Reading an antibody interface with ABHD14B

The target is ABHD14B, a putative protein-lysine deacylase. The site is mostly loops, bordered by helices, and mixes hydrophobic, polar and charged side chains.

Target sequence: MSVLLLHGIRFSSENWLHIGTLETLARAGCRAVAIDLPGLGQSKSAEAPAPVGELAPASFLKGVCEQLGLGPVVVISPSLSGMYSLPFLLQHQALVRAYVPVAPICTDRFTAEQYQSVTVPSLIVYGDQDAQLGEASLRNLSNLSNHSVVVMKGAGHPCYLDDPDTWHKALTGFLNTL

Starting antibody Fv: VH: QVQLVQSGAEVKKPGASVKVSCKASGYTGTLLTVSWVRQAPGQGLEWMGVIFRSGLTLYAQKLQGRVTMTTDTSTSTAYMELRSLRSDDTAVYYCARDISYRLDVWGQGTTVTVSS VL: DIQMTQSPSSLSASVGDRVTITCRASEDLLNKLSWYQQKPGKAPKLLIYAIDNLQTGVPSRFSGSGSGTDFTLTISSLQPEDFATYYCQQSLYGDTFGQGTKLEIK

All structures and binding outcomes here are computed, not measured. Numbering runs sequentially along each chain. Antibody residues are labelled heavy-chain or light-chain, and all others belong to the target. Each mutant is built from and compared with the reference, the best design so far.

What do heavy-chain S54M and light-chain Y93M do to target engagement? Probably weaken it greatly. In the reference, heavy-chain Ser54 hydrogen-bonds to the Leu161 backbone beside Pro164, and light-chain Tyr93 rests against Ile9. The mutant has no reliable pose, so neither change can be singled out.

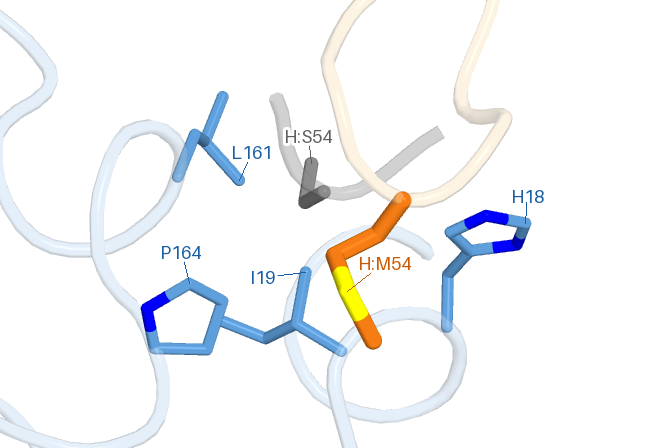
Heavy-chain S54M near His18, Ile19, Leu161 and Pro164, with the old side chain gray, the new orange and target residues blue. Each close-up shows one of several predicted models, with close polar atoms joined by dashes; a bond that most other predictions lack is treated as absent in the text.

How do heavy-chain S54L and light-chain Y93S affect the bound state? It is predicted to be greatly destabilised, again without a trustworthy pose. A larger hydrophobic side chain may not fit beside Leu161, but both mutants also remove the aromatic ring next to Ile9.

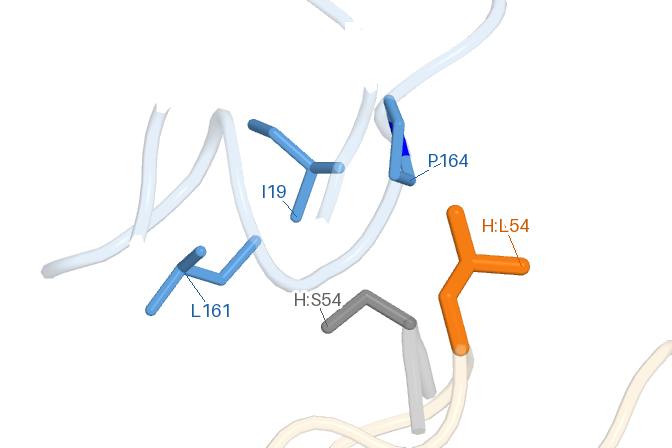
Heavy-chain S54L near Ile19, Leu161 and Pro164.

Does light-chain L30M/N31Y retain less affinity than the reference? No, predicted affinity is about the same. The methionine meets Val52 more fully than the leucine, which skims Val52 and Ile105. The tyrosine, like the asparagine, only brushes Gln132.

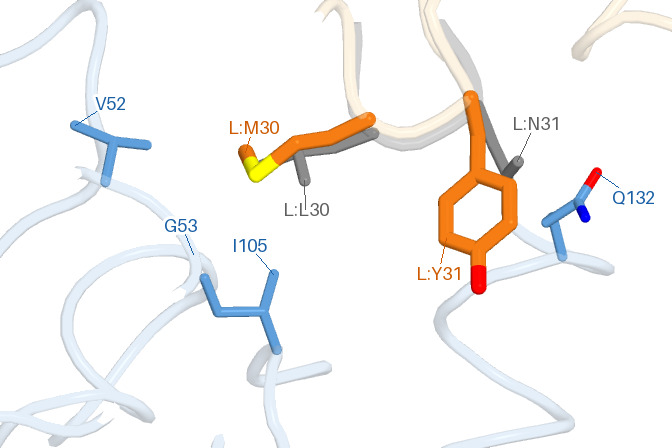
Light-chain L30M/N31Y near Val52, Ile105 and Gln132.

What follows for engagement from heavy-chain L58K/Y101V? Probably a large loss. The original leucine lies against Arg10 and Phe11, and the tyrosine against Arg10 and His157. No dependable pose emerges. Lysine may repel Arg10 and valine may leave a gap, but their effects cannot be separated.

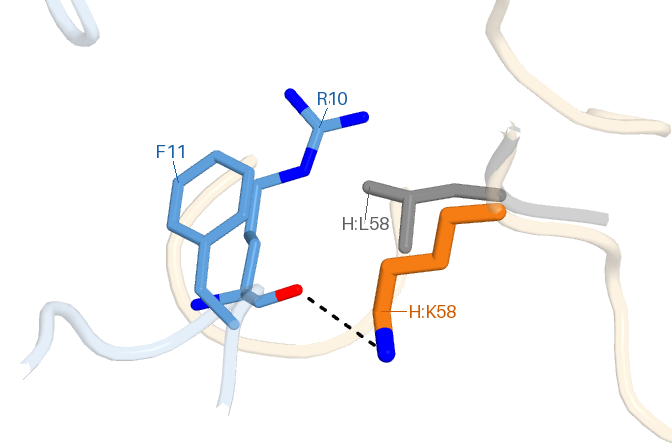
Heavy-chain L58K near Arg10 and Phe11.

How does light-chain S91G affect the bound state? It is predicted to be destabilised. The serine's backbone hydrogen bond to Arg10 disappears, as does the salt bridge from light-chain Asp95 to Arg10. Glycine could make the same backbone bond, so its flexibility may be unsettling the loop.

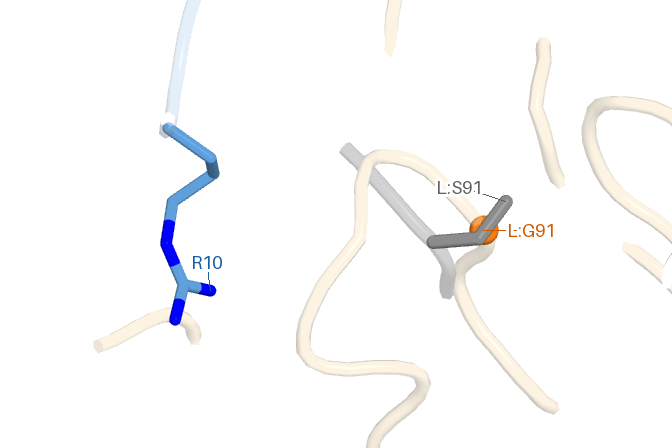
Light-chain S91G near Arg10.

Does combining heavy-chain Y101F with light-chain L92F lower affinity? No, predicted affinity rises, and this mutant becomes the reference. Heavy-chain Phe101 keeps the tyrosine's contact with Arg10 and meets Phe11 and Pro158 in place of His157. Light-chain Phe92 keeps Ile9 and adds Val52. Both plausibly improve hydrophobic contact, though neither is tested alone.

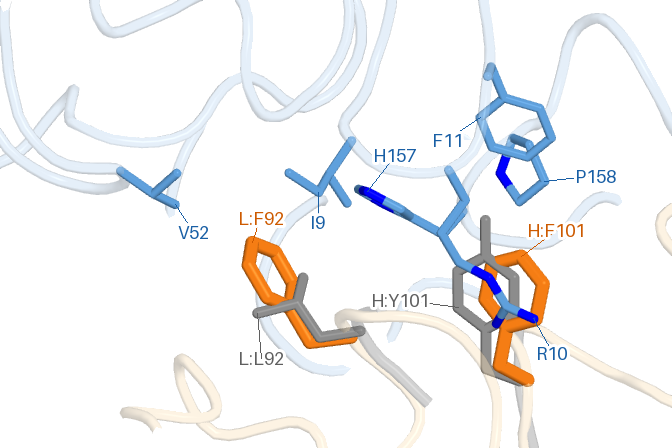
Heavy-chain Y101F and light-chain L92F among Ile9, Arg10, Phe11, Val52, His157 and Pro158.

What do heavy-chain L31Q and light-chain A50S mean for engagement? Probably little change. The glutamine gives up the leucine's contacts with Gly154 and Asp162, suggesting they are dispensable, while the serine lies against Gln132 as the alanine does.

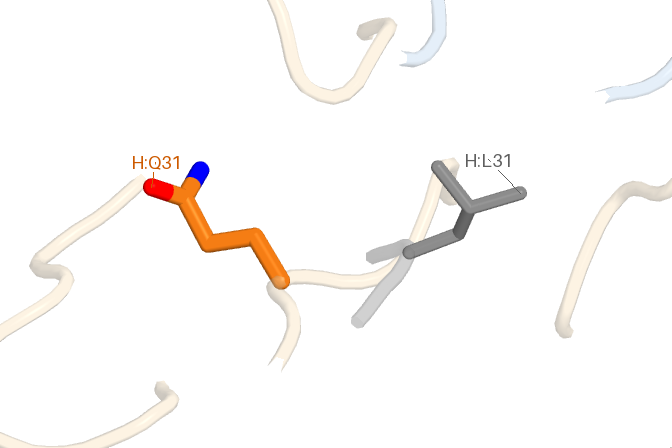
Heavy-chain L31Q, with the old binder laid onto the new pose and no target residue close enough to draw.

How does the bound state respond to heavy-chain R53P with light-chain S91L? It is predicted to be greatly destabilised. The proline still touches Asp162, as the arginine does, but the leucine loses the serine's backbone bond to Arg10. Heavy-chain Arg102 also loses its bond to the Gln129 backbone. Either change could distort its loop.

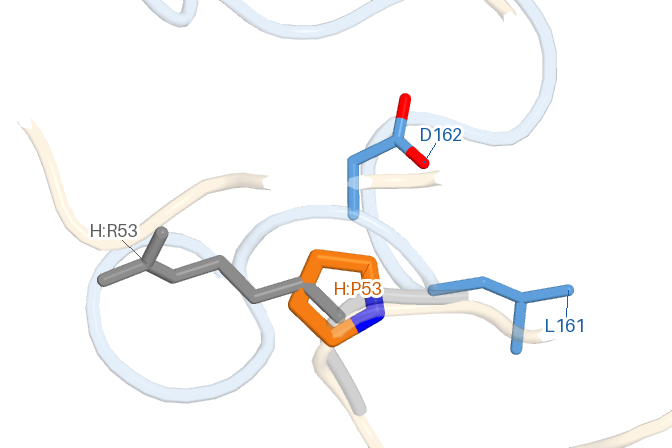
Heavy-chain R53P near Leu161 and Asp162.

Does heavy-chain L56V retain less affinity? No, it is predicted to hold more and becomes the reference. Valine keeps contact with His18 and Leu161 but gives up Phe11, Asn15 and a backbone bond to His18. Heavy-chain Arg53 gains a bond to the Asp162 backbone. The shorter side chain may let the loop settle better, though the contacts do not clearly explain the gain.

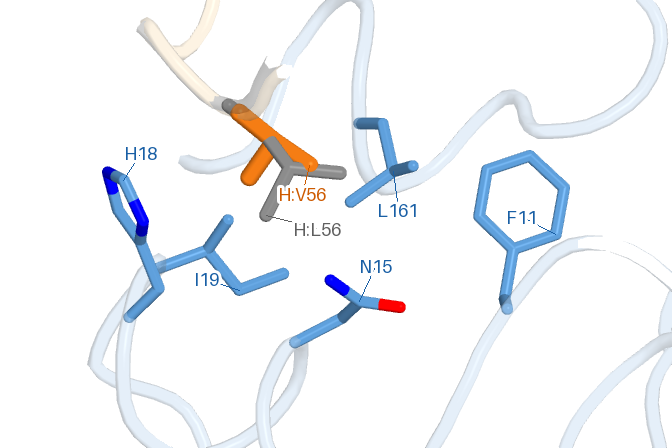
Heavy-chain L56V near Phe11, Asn15, His18 and Leu161.

What happens to engagement with heavy-chain L58E and light-chain K32F? It probably becomes much stronger, and both changes join the reference. The glutamate trades the leucine's Phe11 contact for a salt bridge to Arg10. Where the lysine only grazes Asp130, Leu133 and His157, the phenylalanine sits against Gln132, Leu133 and His157. Heavy-chain Ser100 and Arg102 gain hydrogen bonds to Gln132 and Gln129, respectively. Charge pairing and a better-filled surface may both contribute.

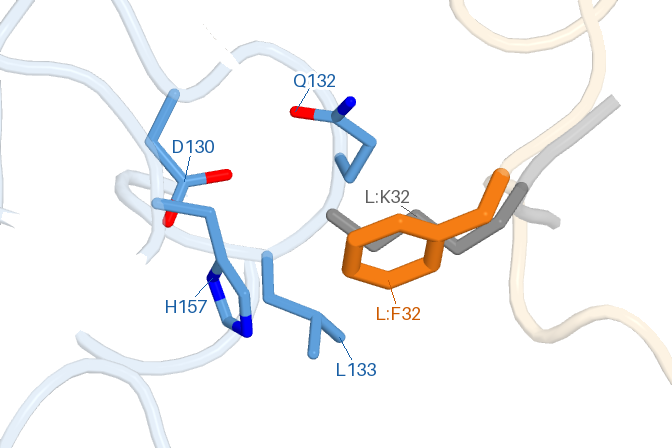
Light-chain K32F near Asp130, Gln132, Leu133 and His157.

How does heavy-chain G55S affect the bound state? It is predicted to be essentially unaltered. Glycine and serine both make only glancing contact with His18, so the hydroxyl appears to add little.

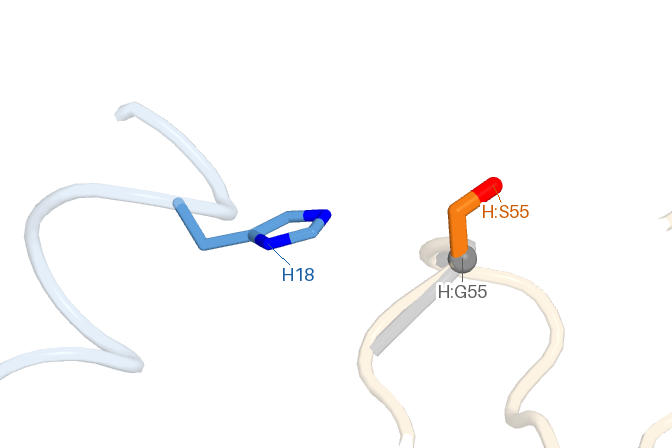
Heavy-chain G55S near His18.

Does heavy-chain F52Y cost affinity? No, predicted affinity is about the same. Either ring nestles against Phe11, Pro158 and Leu161, suggesting that the ring does the work and the hydroxyl is merely tolerated.

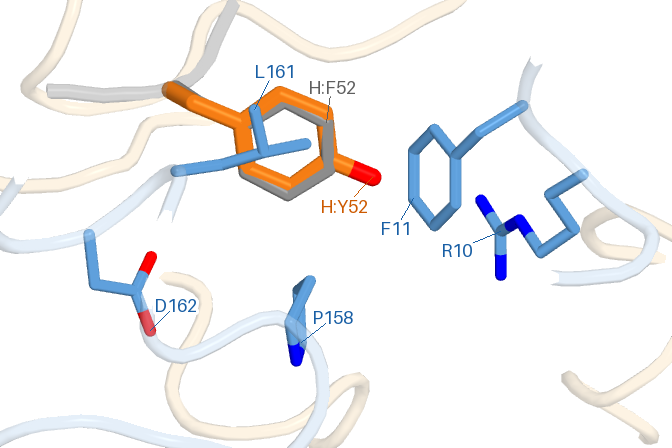
Heavy-chain F52Y near Phe11, Pro158 and Leu161.

What do heavy-chain V56T and light-chain F32V do to engagement? Probably weaken it greatly. The threonine keeps Leu161 and replaces nonpolar contact with His18 by a hydrogen bond. The new valine loses the ring's hold on Gln132, Leu133 and His157, while light-chain Asn31 and Ala50 lose Gln132 and Ala131, respectively. Removing the ring is a plausible cause, but the threonine may contribute.

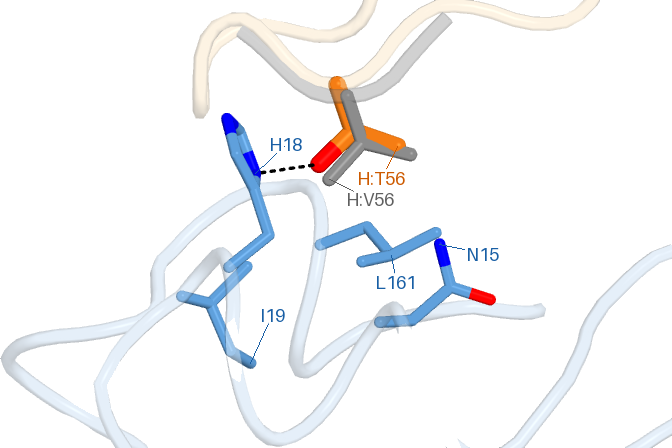
Heavy-chain V56T near Asn15, His18, Ile19 and Leu161.

How does the bound state fare with light-chain L30F? It is predicted to be about as stable. Phenylalanine adds Val52 and Gly53 to the leucine's contact with Ile105, and light-chain Ala50 picks up Gln132. As with methionine here, extra contact brings no evident benefit.

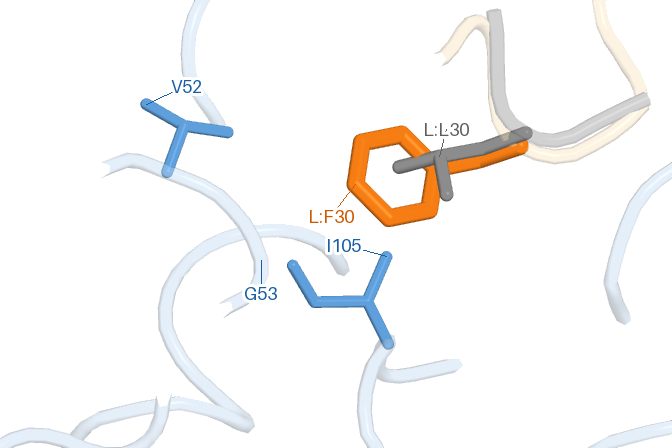
Light-chain L30F near Val52, Gly53 and Ile105.

Does heavy-chain R53K/S54T retain less affinity? No, it is predicted to retain about the same. Lysine loses the arginine's bond to the Gly154 backbone and only skims Asp162, and heavy-chain Thr33 loses its Asp162 bond. The new threonine stays against Leu161 and Pro164, adds Ile19, and swaps the serine's Leu161 hydrogen bonding for a backbone bond to His18. Gains and losses may balance.

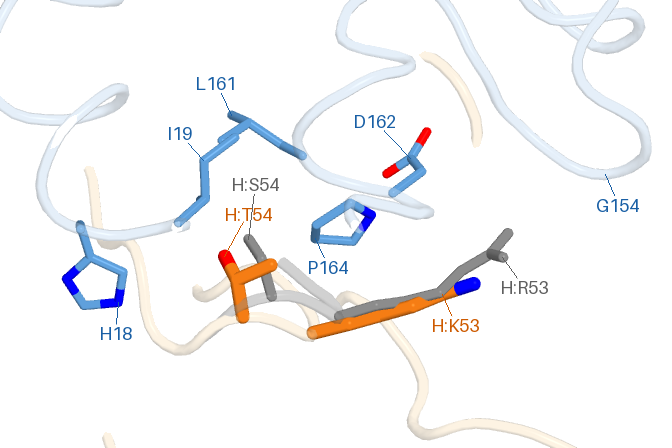
Heavy-chain R53K/S54T among His18, Ile19, Gly154, Leu161, Asp162 and Pro164.

What does heavy-chain T33R mean for engagement? Probably little change. Arginine replaces the threonine's hydrogen bond to Asp162 with a salt bridge and bonds to the His157 backbone. Heavy-chain Arg53 loses its Gly154 bond, which may offset the gain.

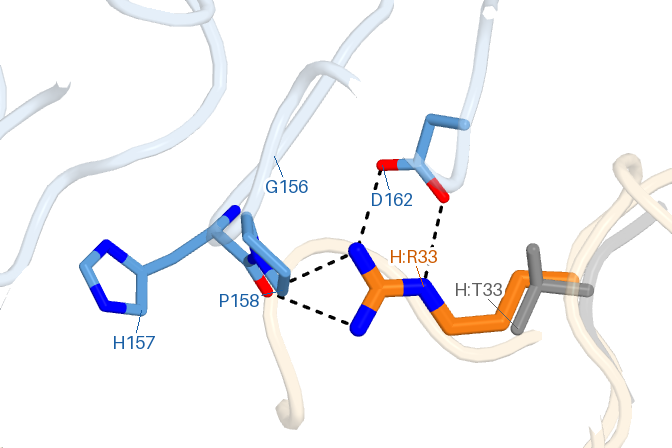
Heavy-chain T33R near Gly156, His157, Pro158 and Asp162.

How does heavy-chain R53N/F101I affect the bound state? It is predicted to be destabilised. Asparagine bonds to the backbone of Asp162 instead of Gly154. Isoleucine keeps His157 and Pro158 but loses the ring's contacts with Arg10 and Phe11. Despite some new contacts elsewhere, heavy-chain Arg102 and light-chain Asn31 lose bonds to Gln129 and Gln132, respectively. The missing ring may matter, though it is not tested alone.

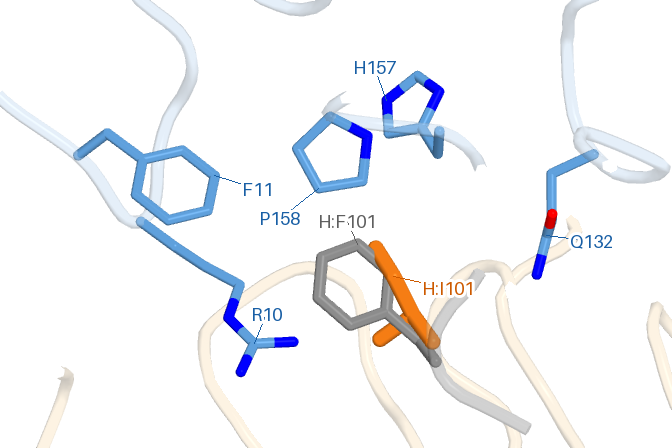
Heavy-chain F101I near Arg10, Phe11, His157 and Pro158.

The best design carries heavy-chain L56V/L58E/Y101F and light-chain K32F/L92F. It is predicted to bind far better than the start, with a confidently modelled interface.

Final design: VH: QVQLVQSGAEVKKPGASVKVSCKASGYTGTLLTVSWVRQAPGQGLEWMGVIFRSGVTEYAQKLQGRVTMTTDTSTSTAYMELRSLRSDDTAVYYCARDISFRLDVWGQGTTVTVSS VL: DIQMTQSPSSLSASVGDRVTITCRASEDLLNFLSWYQQKPGKAPKLLIYAIDNLQTGVPSRFSGSGSGTDFTLTISSLQPEDFATYYCQQSFYGDTFGQGTKLEIK

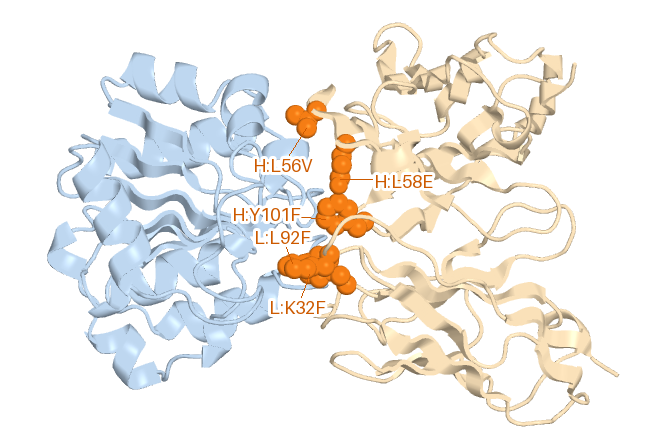
The final complex, with the target pale blue, the binder pale orange and changed side chains as orange spheres.

The predictions favor surrounding Arg10 with acidic side chains at heavy-chain 58 and light-chain 95, and keeping serine at light-chain 91. They favor aromatic rings at heavy-chain 52 and 101 over the Phe11 and Pro158 patch, at light-chain 32 against Leu133 and His157, and at light-chain 92 and 93 beside Ile9. Near Leu161 they favor compact residues: serine or threonine at heavy-chain 54 and valine at 56. Heavy-chain Ser100 and Arg102 supply hydrogen bonds to Gln132 and Gln129. Many of these preferences rest on paired changes.

The predictions argue against glycine at light-chain 91 and, less certainly, against leucine there, lysine at heavy-chain 58, proline at heavy-chain 53, large side chains at heavy-chain 54, and removing the rings at heavy-chain 101 or light-chain 32 and 93. Extra bulk at light-chain 30 or a new salt bridge to Asp162 brings no predicted gain.